Client: What surface does this nanobody cover on its target, a DUF488 domain-containing protein from Candidatus Bipolaricaulota?

The target sequence is: MALRQTYLSMKSKLPPGAETVLVMRGRGNDDLAPAEELFHEFSELKGEFVPGCGYPSAIHYAWEKSDYERRFRSQIRANPRALARLKELADRATTRDIFLICYEGEDKPCHRHLLLEIAQEEFGAIVDPRPFRPAGDPNSP

The starting nanobody is: EVQLVESGGGLVQAGESLRLSCAASGSDEDADYMGWYRQPPGKQREGVAAILLSGSTYYAESVKGRFAISKANAKNTVYLQMNSLRPEDTAVYYCKVILYNEQYWGQGTQVTVSS

The two are predicted to dock like this:
């Protein structure tokens, strides 16, 4: 049992009893979402992206240009409510899988991965960062 | 899938007003971001105004106090009220919406402000 991660379109394929936590803004866990100023700057930078500029996607470009990783880690560590929420999730994850969920697929940077790292670093949380794979037939439609 | 419909552009004289509107269809989710960009003749596209899911608004400094962004009652629908228009506001205006962390753009609408 661990803190885990996946993305929204995979949510319906999770096993029964898996707990899910939506960590994008406005979905009930805003203390674990990027602050509004970071989200706005990130969104503007995505709109400035020009293909061929040396980044594989608008998201990679905006992530780097906003200094997203440093700013988000600082936000979480400076927010006692965010740390308390992460600790509560880490403690419960010893007895069930808990999936942090946002929109981005596995090929793009996302703050959900940073939350797993912070929980491990701050609280010794048991984390499993690997992509979730449904147990069923991989050739299912 | 997601479709954006823009309206409200045109030719006006300096000091007049226009209201742009944009509606995104094809999603059951509320958009995380709705906003407007503009591309002046011969220049790069620039952000104008944005409204987030929370209702928080952001403006480019050049339009502050003259332009107002607001959500309509209709789902995923945004207005840009442009008052005290100036010739430098002349541009193609584009609606942008972020749904499921994907950005979607309108086709653009021309706004021309004559002096």
């Amino acid at each position: 049992m661990a803190l885990r991660q996946t993305y929204l379109s995979m949510k319906s394929k999770l096993p029964p009893g898996a707990e899910t936590v939506l960590v994008m803004r406005g979905r009930g866990n805003d203390d674990l979402a990027p602050a509004e100023e970071l989200f706005h700057e990130f969104s503007e930078l995505k709109g400035e992206f020009v293909p061929g500029c040396g980044y594989p996607s608008a998201i990679h470009y905006a992530w780097e240009k906003s200094d997203y990783e440093r700013r988000f880690r600082s936000q979480i560590r400076a927010n006692p409510r965010a740390l308390a929420r992460l600790k509560e999730l880490a403690d419960r994850a010893t007895t069930r899988d808990i999936f942090l969920i946002c929109y981005e697929g596995e090929d793009k940077p996302c703050h959900r991965h940073l939350l797993l790292e912070i929980a491990q670093e701050e609280f010794g949380a048991i984390v499993d960062p690997r992509p979730f794979r449904p147990a069923g037939d991989p050739n299912s439609p | 899938e997601v479709q954006l419909v823009e309206s409200g552009g045109g030719l006006v004289q300096a000091g007049e007003s226009l209201r742009l509107s944009c509606a995104a269809s094809g999603s059951d989710e509320d958009a995380d971001y709705m906003g407007w960009y503009r591309q002046p003749p011969g220049k790069q596209r620039e952000g104008v105004a944005a409204i987030l899911l929370s209702g928080s608004t952001y403006y480019a400094e050049s339009v502050k106090g003259r332009f107002a962004i607001s959500k309509a009652n209709a789902k995923n629908t945004v207005y840009l009220q442009m008052n005290s228009l100036r010739p430098e506001d002349t541009a193609v205006y584009y609606c942008k919406v972020i749904l499921y962390n994907e950005q979607y753009w309108g086709q653009g609408t021309q706004v021309t402000v004559s002096s």

Consultant: It mainly covers a helical face that presents acidic E36 and E44 alongside F39, H40, S43, K46 and G47, and it reaches the target's loop residues R27 and Y103. Numbering is sequential along each chain, with no antibody scheme. All structures and binding effects here are computed rather than measured, so they may be mistaken. Each variant is compared with the parent sequence, meaning the best design so far.

Client: Is the binder substitution Q103→E tolerated without loss of affinity?

Consultant: No, predicted affinity falls sharply. In CDR3, Q103 rests against target K46 and hydrogen-bonds to its backbone. Glutamate forms a salt bridge with that lysine instead, while binder Y37 loses its hydrogen bond to target E44 and binder I98 leaves target S43. The charge pair may not repay those losses.

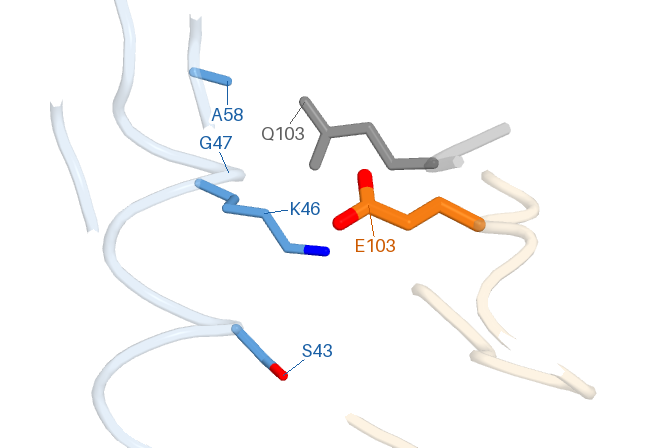
Q103→E beside target S43, K46, G47 and A58, with the old side chain gray, the new one orange and target residues blue. Here and below, any dashes link polar atoms that lie close in one sampled model; the text counts only contacts that most of the models share.

Client: Categorise L52→F: affinity-enhancing, affinity-reducing, or affinity-neutral.

Consultant: Strongly affinity-reducing, by prediction. L52 in CDR2 lies against target E36 and F39. With phenylalanine there is no reliable bound arrangement to inspect, though a rigid ring may be too bulky for the space leucine fills.

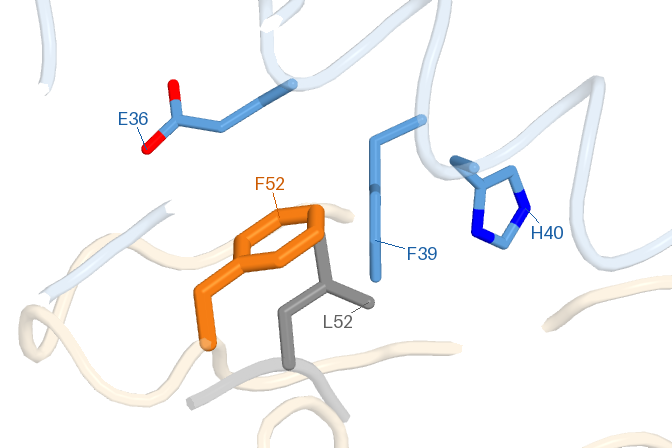
L52→F with target E36, F39 and H40.

Client: Evaluate K96→D: better binder, worse binder, or equivalent?

Consultant: A much worse binder is predicted. K96 in CDR3 donates a hydrogen bond to the backbone of target S43, and the variant cannot be placed with confidence. Aspartate is shorter, cannot donate that bond, and could be repelled by target E44.

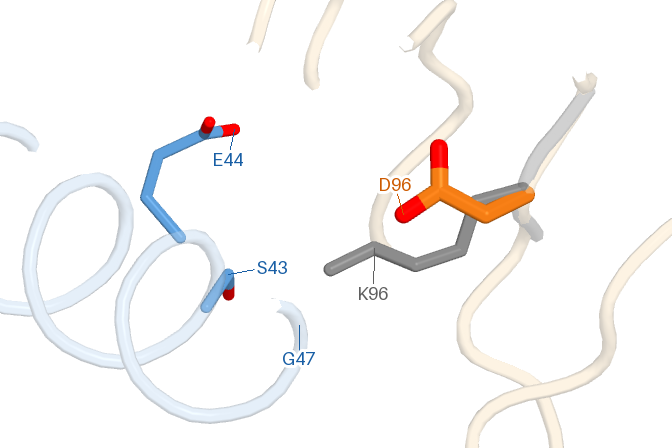
K96→D laid onto the parent's pose, with target S43, E44 and G47.

Client: Are S54→G, S56→K and Y100→S tolerated together?

Consultant: No, affinity is expected to drop. Both CDR2 serines hydrogen-bond to target E36, whereas G54 only grazes it and K56 leans on it without forming a salt bridge. In CDR3, S100 keeps the tyrosine's contact with target Y103. Losing the serine hydroxyls is a plausible cause, but the three effects cannot be separated.

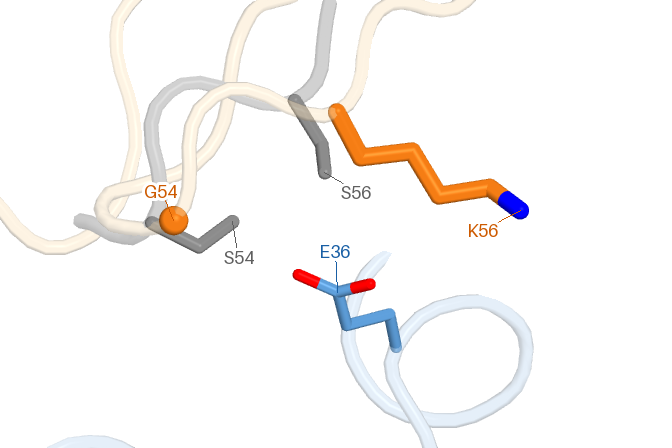
S56→K and S54→G around target E36.

Client: How would you categorise E29→L, Y33→I and Y58→F in combination?

Consultant: As affinity-reducing in the prediction. In CDR1, position 29 loses a faint contact with target R27, and position 33 trades packing on target S43 and a hydrogen bond to E44 for packing on F39. In CDR2, F58 meets target E36 and E37 as well as the tyrosine's partner H40, and binder L53 reaches target G26. However, binder K96 and Q103 lose their bonds to the target backbone, and binder I98 leaves target S43. The added packing seems a poor exchange.

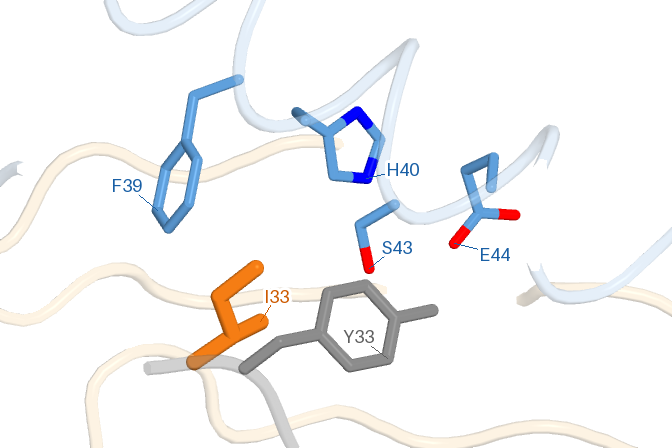
Y33→I among target F39, H40, S43 and E44.

Client: Do D30→Y, S56→T and Y100→D make a better, worse or equivalent binder?

Consultant: A worse one, as modelled. D30 in CDR1 brushes target R27, while tyrosine there finds no steady partner. T56 preserves the hydrogen bond to target E36. Position 100 leaves target Y103 for a salt bridge with R27, and binder D32 loses its own bridge to that arginine. The aspartates may be competing for one partner.

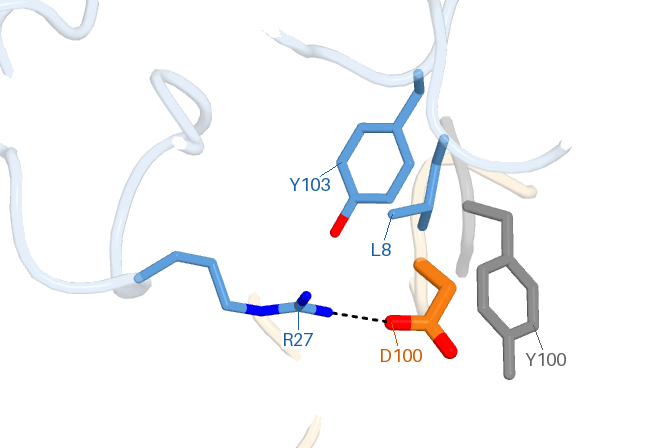
Y100→D with target L8, R27 and Y103.

Client: Is N101→D tolerated without loss of affinity?

Consultant: Yes, and predicted affinity even improves, so this becomes the parent sequence. N101 in CDR3 hydrogen-bonds to target K46 and E104 and sits against Y103 and E104. Aspartate gives up those bonds in this model, keeps the packing and adds target I59. A negative charge near target K46 might help, but the contacts do not clearly explain the gain.

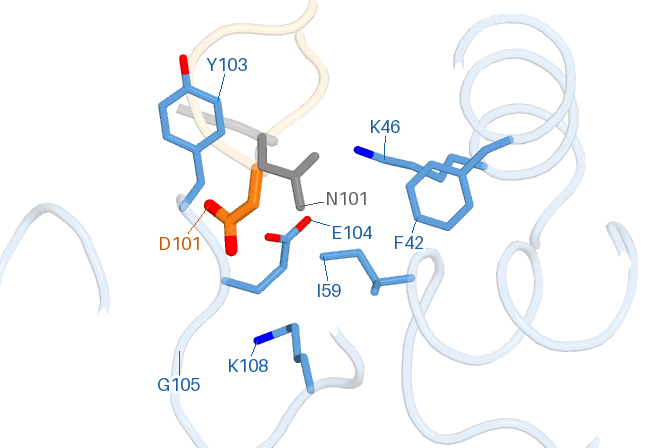
N101→D with target residues including K46, I59, Y103 and E104.

Client: With D101 in place, which category does Q103→E fall into?

Consultant: Affinity-reducing, with a large predicted loss. The parent's Q103 still packs against target K46 and bonds to its backbone, whereas the variant has no dependable pose. Glutamate lacks glutamine's amide donor, which may matter in these surroundings.

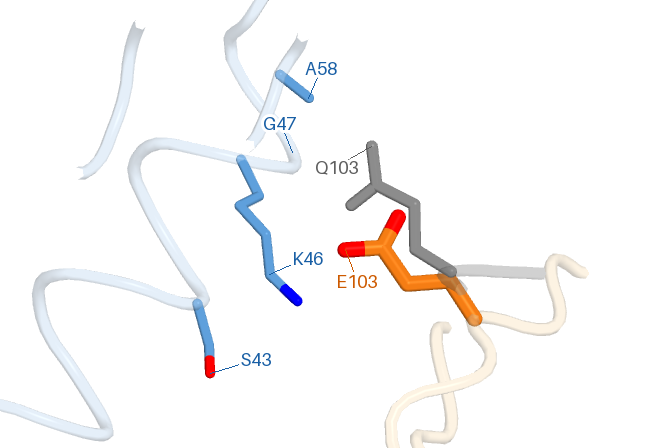
Q103→E near target S43, K46, G47 and A58.

Client: Evaluate A50→R: better, worse, or equivalent?

Consultant: Far worse in computed binding. A50 in CDR2 only skims target H40 and E44, and with arginine no convincing complex emerges. Although pairing with that glutamate looks attractive, there is probably too little room for so long a side chain.

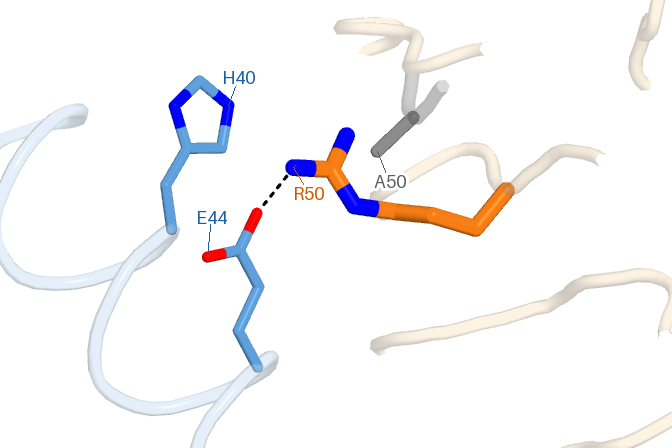
A50→R with target H40 and E44.

Client: Is S56→T tolerated on its own?

Consultant: Yes, and affinity is predicted to rise, so T56 joins D101 in the parent sequence. Serine and threonine both hydrogen-bond to target E36, so the contacts leave the gain unexplained. Threonine's branching may steady the hydroxyl. The result also suggests that the earlier loss with D30→Y and Y100→D came from one or both of those partners.

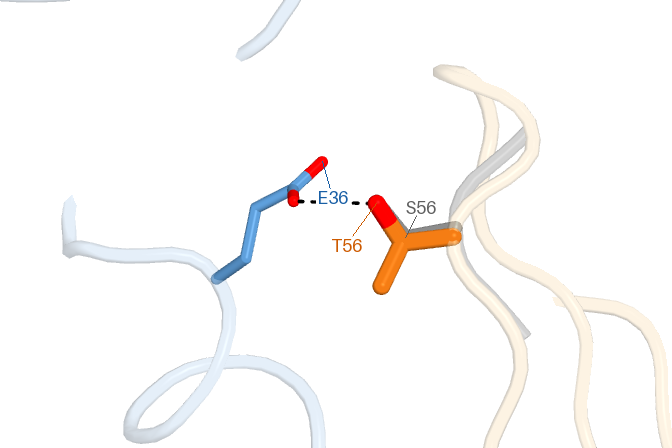
S56→T beside target E36.

Client: Categorise Y33→W, D101→G and Q103→E together.

Consultant: Affinity-enhancing, by prediction, and all three enter the parent sequence. Y33 packs against target S43 and E44 and hydrogen-bonds to E44. The broader tryptophan spans target F39, H40, S43 and E44, bonding to H40. G101 retains only a trace of contact with target Y103, giving up packing there and on E104, plus a backbone bond to K46 that D101 makes in this parent. E103 swaps glutamine's bond to the backbone of target K46 for a salt bridge.

Elsewhere, framework Y37 shifts its hydrogen bonding from the side chain of target E44 to the backbone of S43 and E44, and now packs against E44. Binder E29 loses a salt bridge to target R27, and binder D32 a bond to target Y103. No single substitution can take the credit. Since Q103→E fares badly alone, its effect appears to depend on context, perhaps on glycine's flexibility or tryptophan's seating.

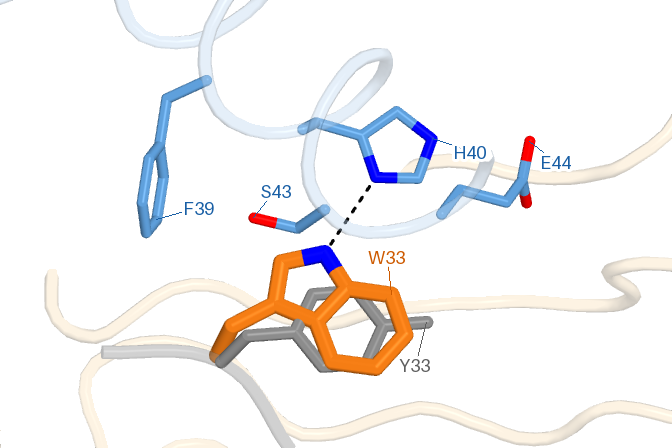
Y33→W among target F39, H40, S43 and E44.

Client: Is a variant with L52→F, I98→L and G101→D better, worse or equivalent?

Consultant: It is expected to bind far worse. In the parent, L52 nestles against target E36 and F39, while I98 and G101 in CDR3 hardly reach target S43 and Y103, respectively. The variant's placement is too uncertain to give new contacts. L52→F is the natural suspect given its earlier result, though the others may contribute.

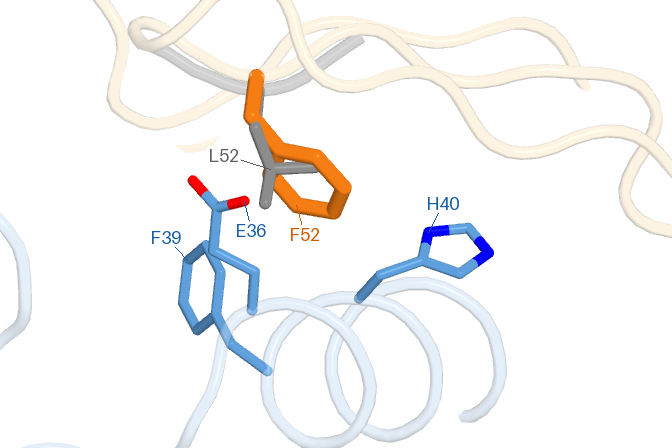
L52→F laid onto the parent's pose, with target E36, F39 and H40.

Client: Does the current parent sequence tolerate K96→D?

Consultant: No, predicted affinity again drops steeply, with no trustworthy pose. K96 still bonds to the backbone of target S43. The same result in two backgrounds suggests that this site needs lysine's reach and donor group, rejects a negative charge, or both.

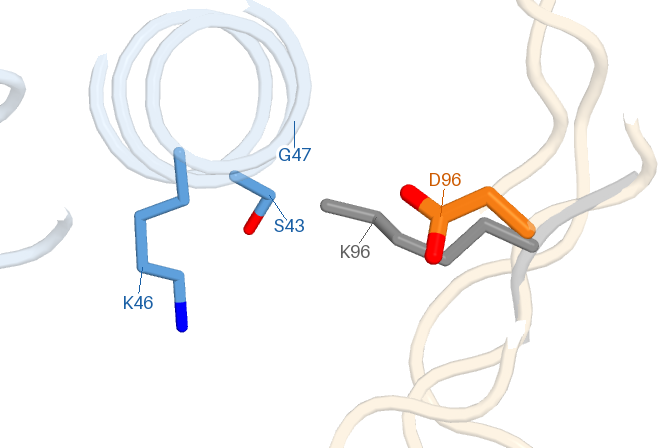
K96→D laid onto the parent's pose, with target S43, K46 and G47.

Client: Is Y100→Q affinity-enhancing, affinity-reducing, or affinity-neutral?

Consultant: About neutral in the prediction, so the parent keeps Y100. Here the tyrosine lies against target L8 and R27. Glutamine settles on target Y103 instead, and binder I98 gains packing on target S43. One set of contacts seems to stand in for the other, so a ring appears optional.

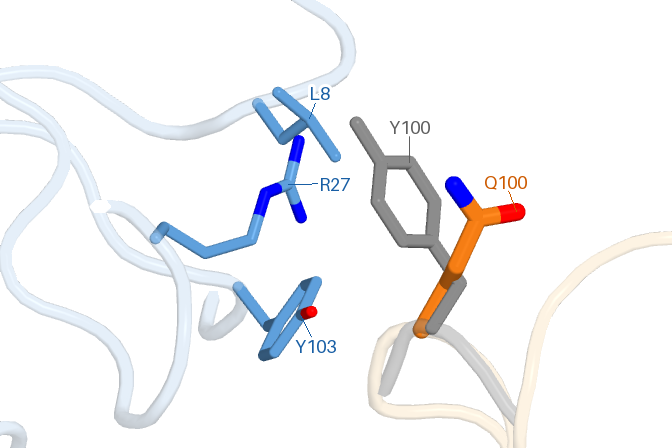
Y100→Q with target L8, R27 and Y103.

Client: Evaluate L52→W, T56→Y and Y58→V together.

Consultant: A much worse binder, as computed. In the parent's CDR2, L52 touches target E36 and F39, T56 bonds to target E36, and Y58 covers target E37 and H40 while bonding to the E37 backbone. The variant yields no reliable complex. Crowding at 52 and 56 or lost reach at 58 could each be responsible.

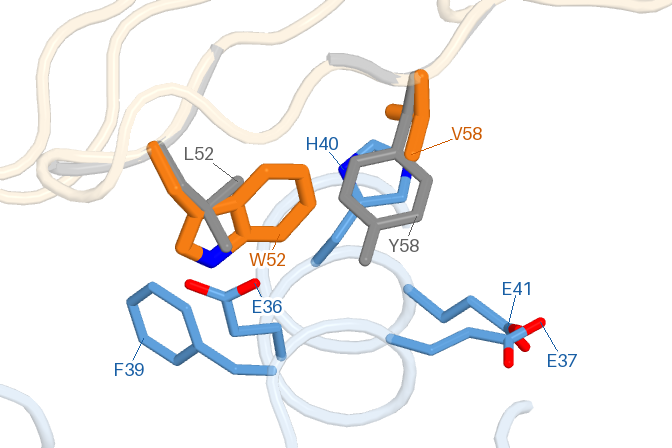
L52→W and Y58→V laid onto the parent's pose, with target E36, E37, F39, H40 and E41.

Client: Is S54→Y tolerated without loss of affinity?

Consultant: No, a large loss is predicted. S54 in CDR2 hydrogen-bonds to target E36, and the variant's binding position is unresolved. Tyrosine also has a hydroxyl, but carries it much farther out, on a ring that probably does not fit.

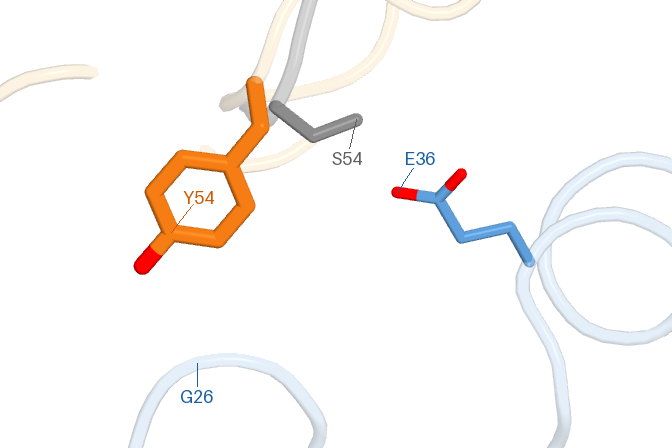
S54→Y laid onto the parent's pose, with target G26 and E36.

Client: Which design comes out best overall?

Consultant: The one carrying Y33→W, S56→T, N101→G and Q103→E relative to the start. It is predicted to bind far better than the starting nanobody, with a confidently modelled interface.

Its sequence is: EVQLVESGGGLVQAGESLRLSCAASGSDEDADWMGWYRQPPGKQREGVAAILLSGTTYYAESVKGRFAISKANAKNTVYLQMNSLRPEDTAVYYCKVILYGEEYWGQGTQVTVSS

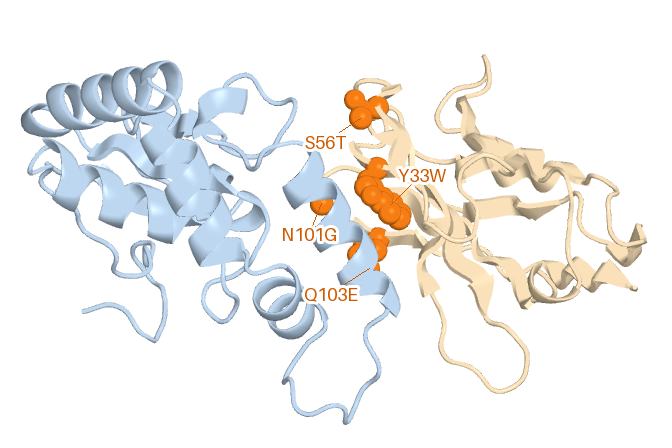
The whole final complex, with the target pale blue, the binder pale orange and side chains that differ from the start as orange spheres.

Client: What does this target want from a binder?

Consultant: The predictions favor small hydroxyl side chains around target E36, namely binder S54 and T56, with leucine at 52 against target F39 and an aromatic Y58 over target H40. Along the helix, they favor donors to the target backbone, from binder K96 and framework Y37 and R45, while framework W105 covers target G47. Binder D32 supplies the charge partner for target R27. The broad W33 ring, flexible G101 and E103 paired with target K46 are favored as a set, and binder position 100 accepts tyrosine or glutamine.

They argue against bulky replacements at binder positions 50, 52 and 54, aspartate at 96, and glutamate at 103 by itself. A new salt bridge is no guarantee of better predicted binding on this surface, particularly when existing contacts are lost as it forms.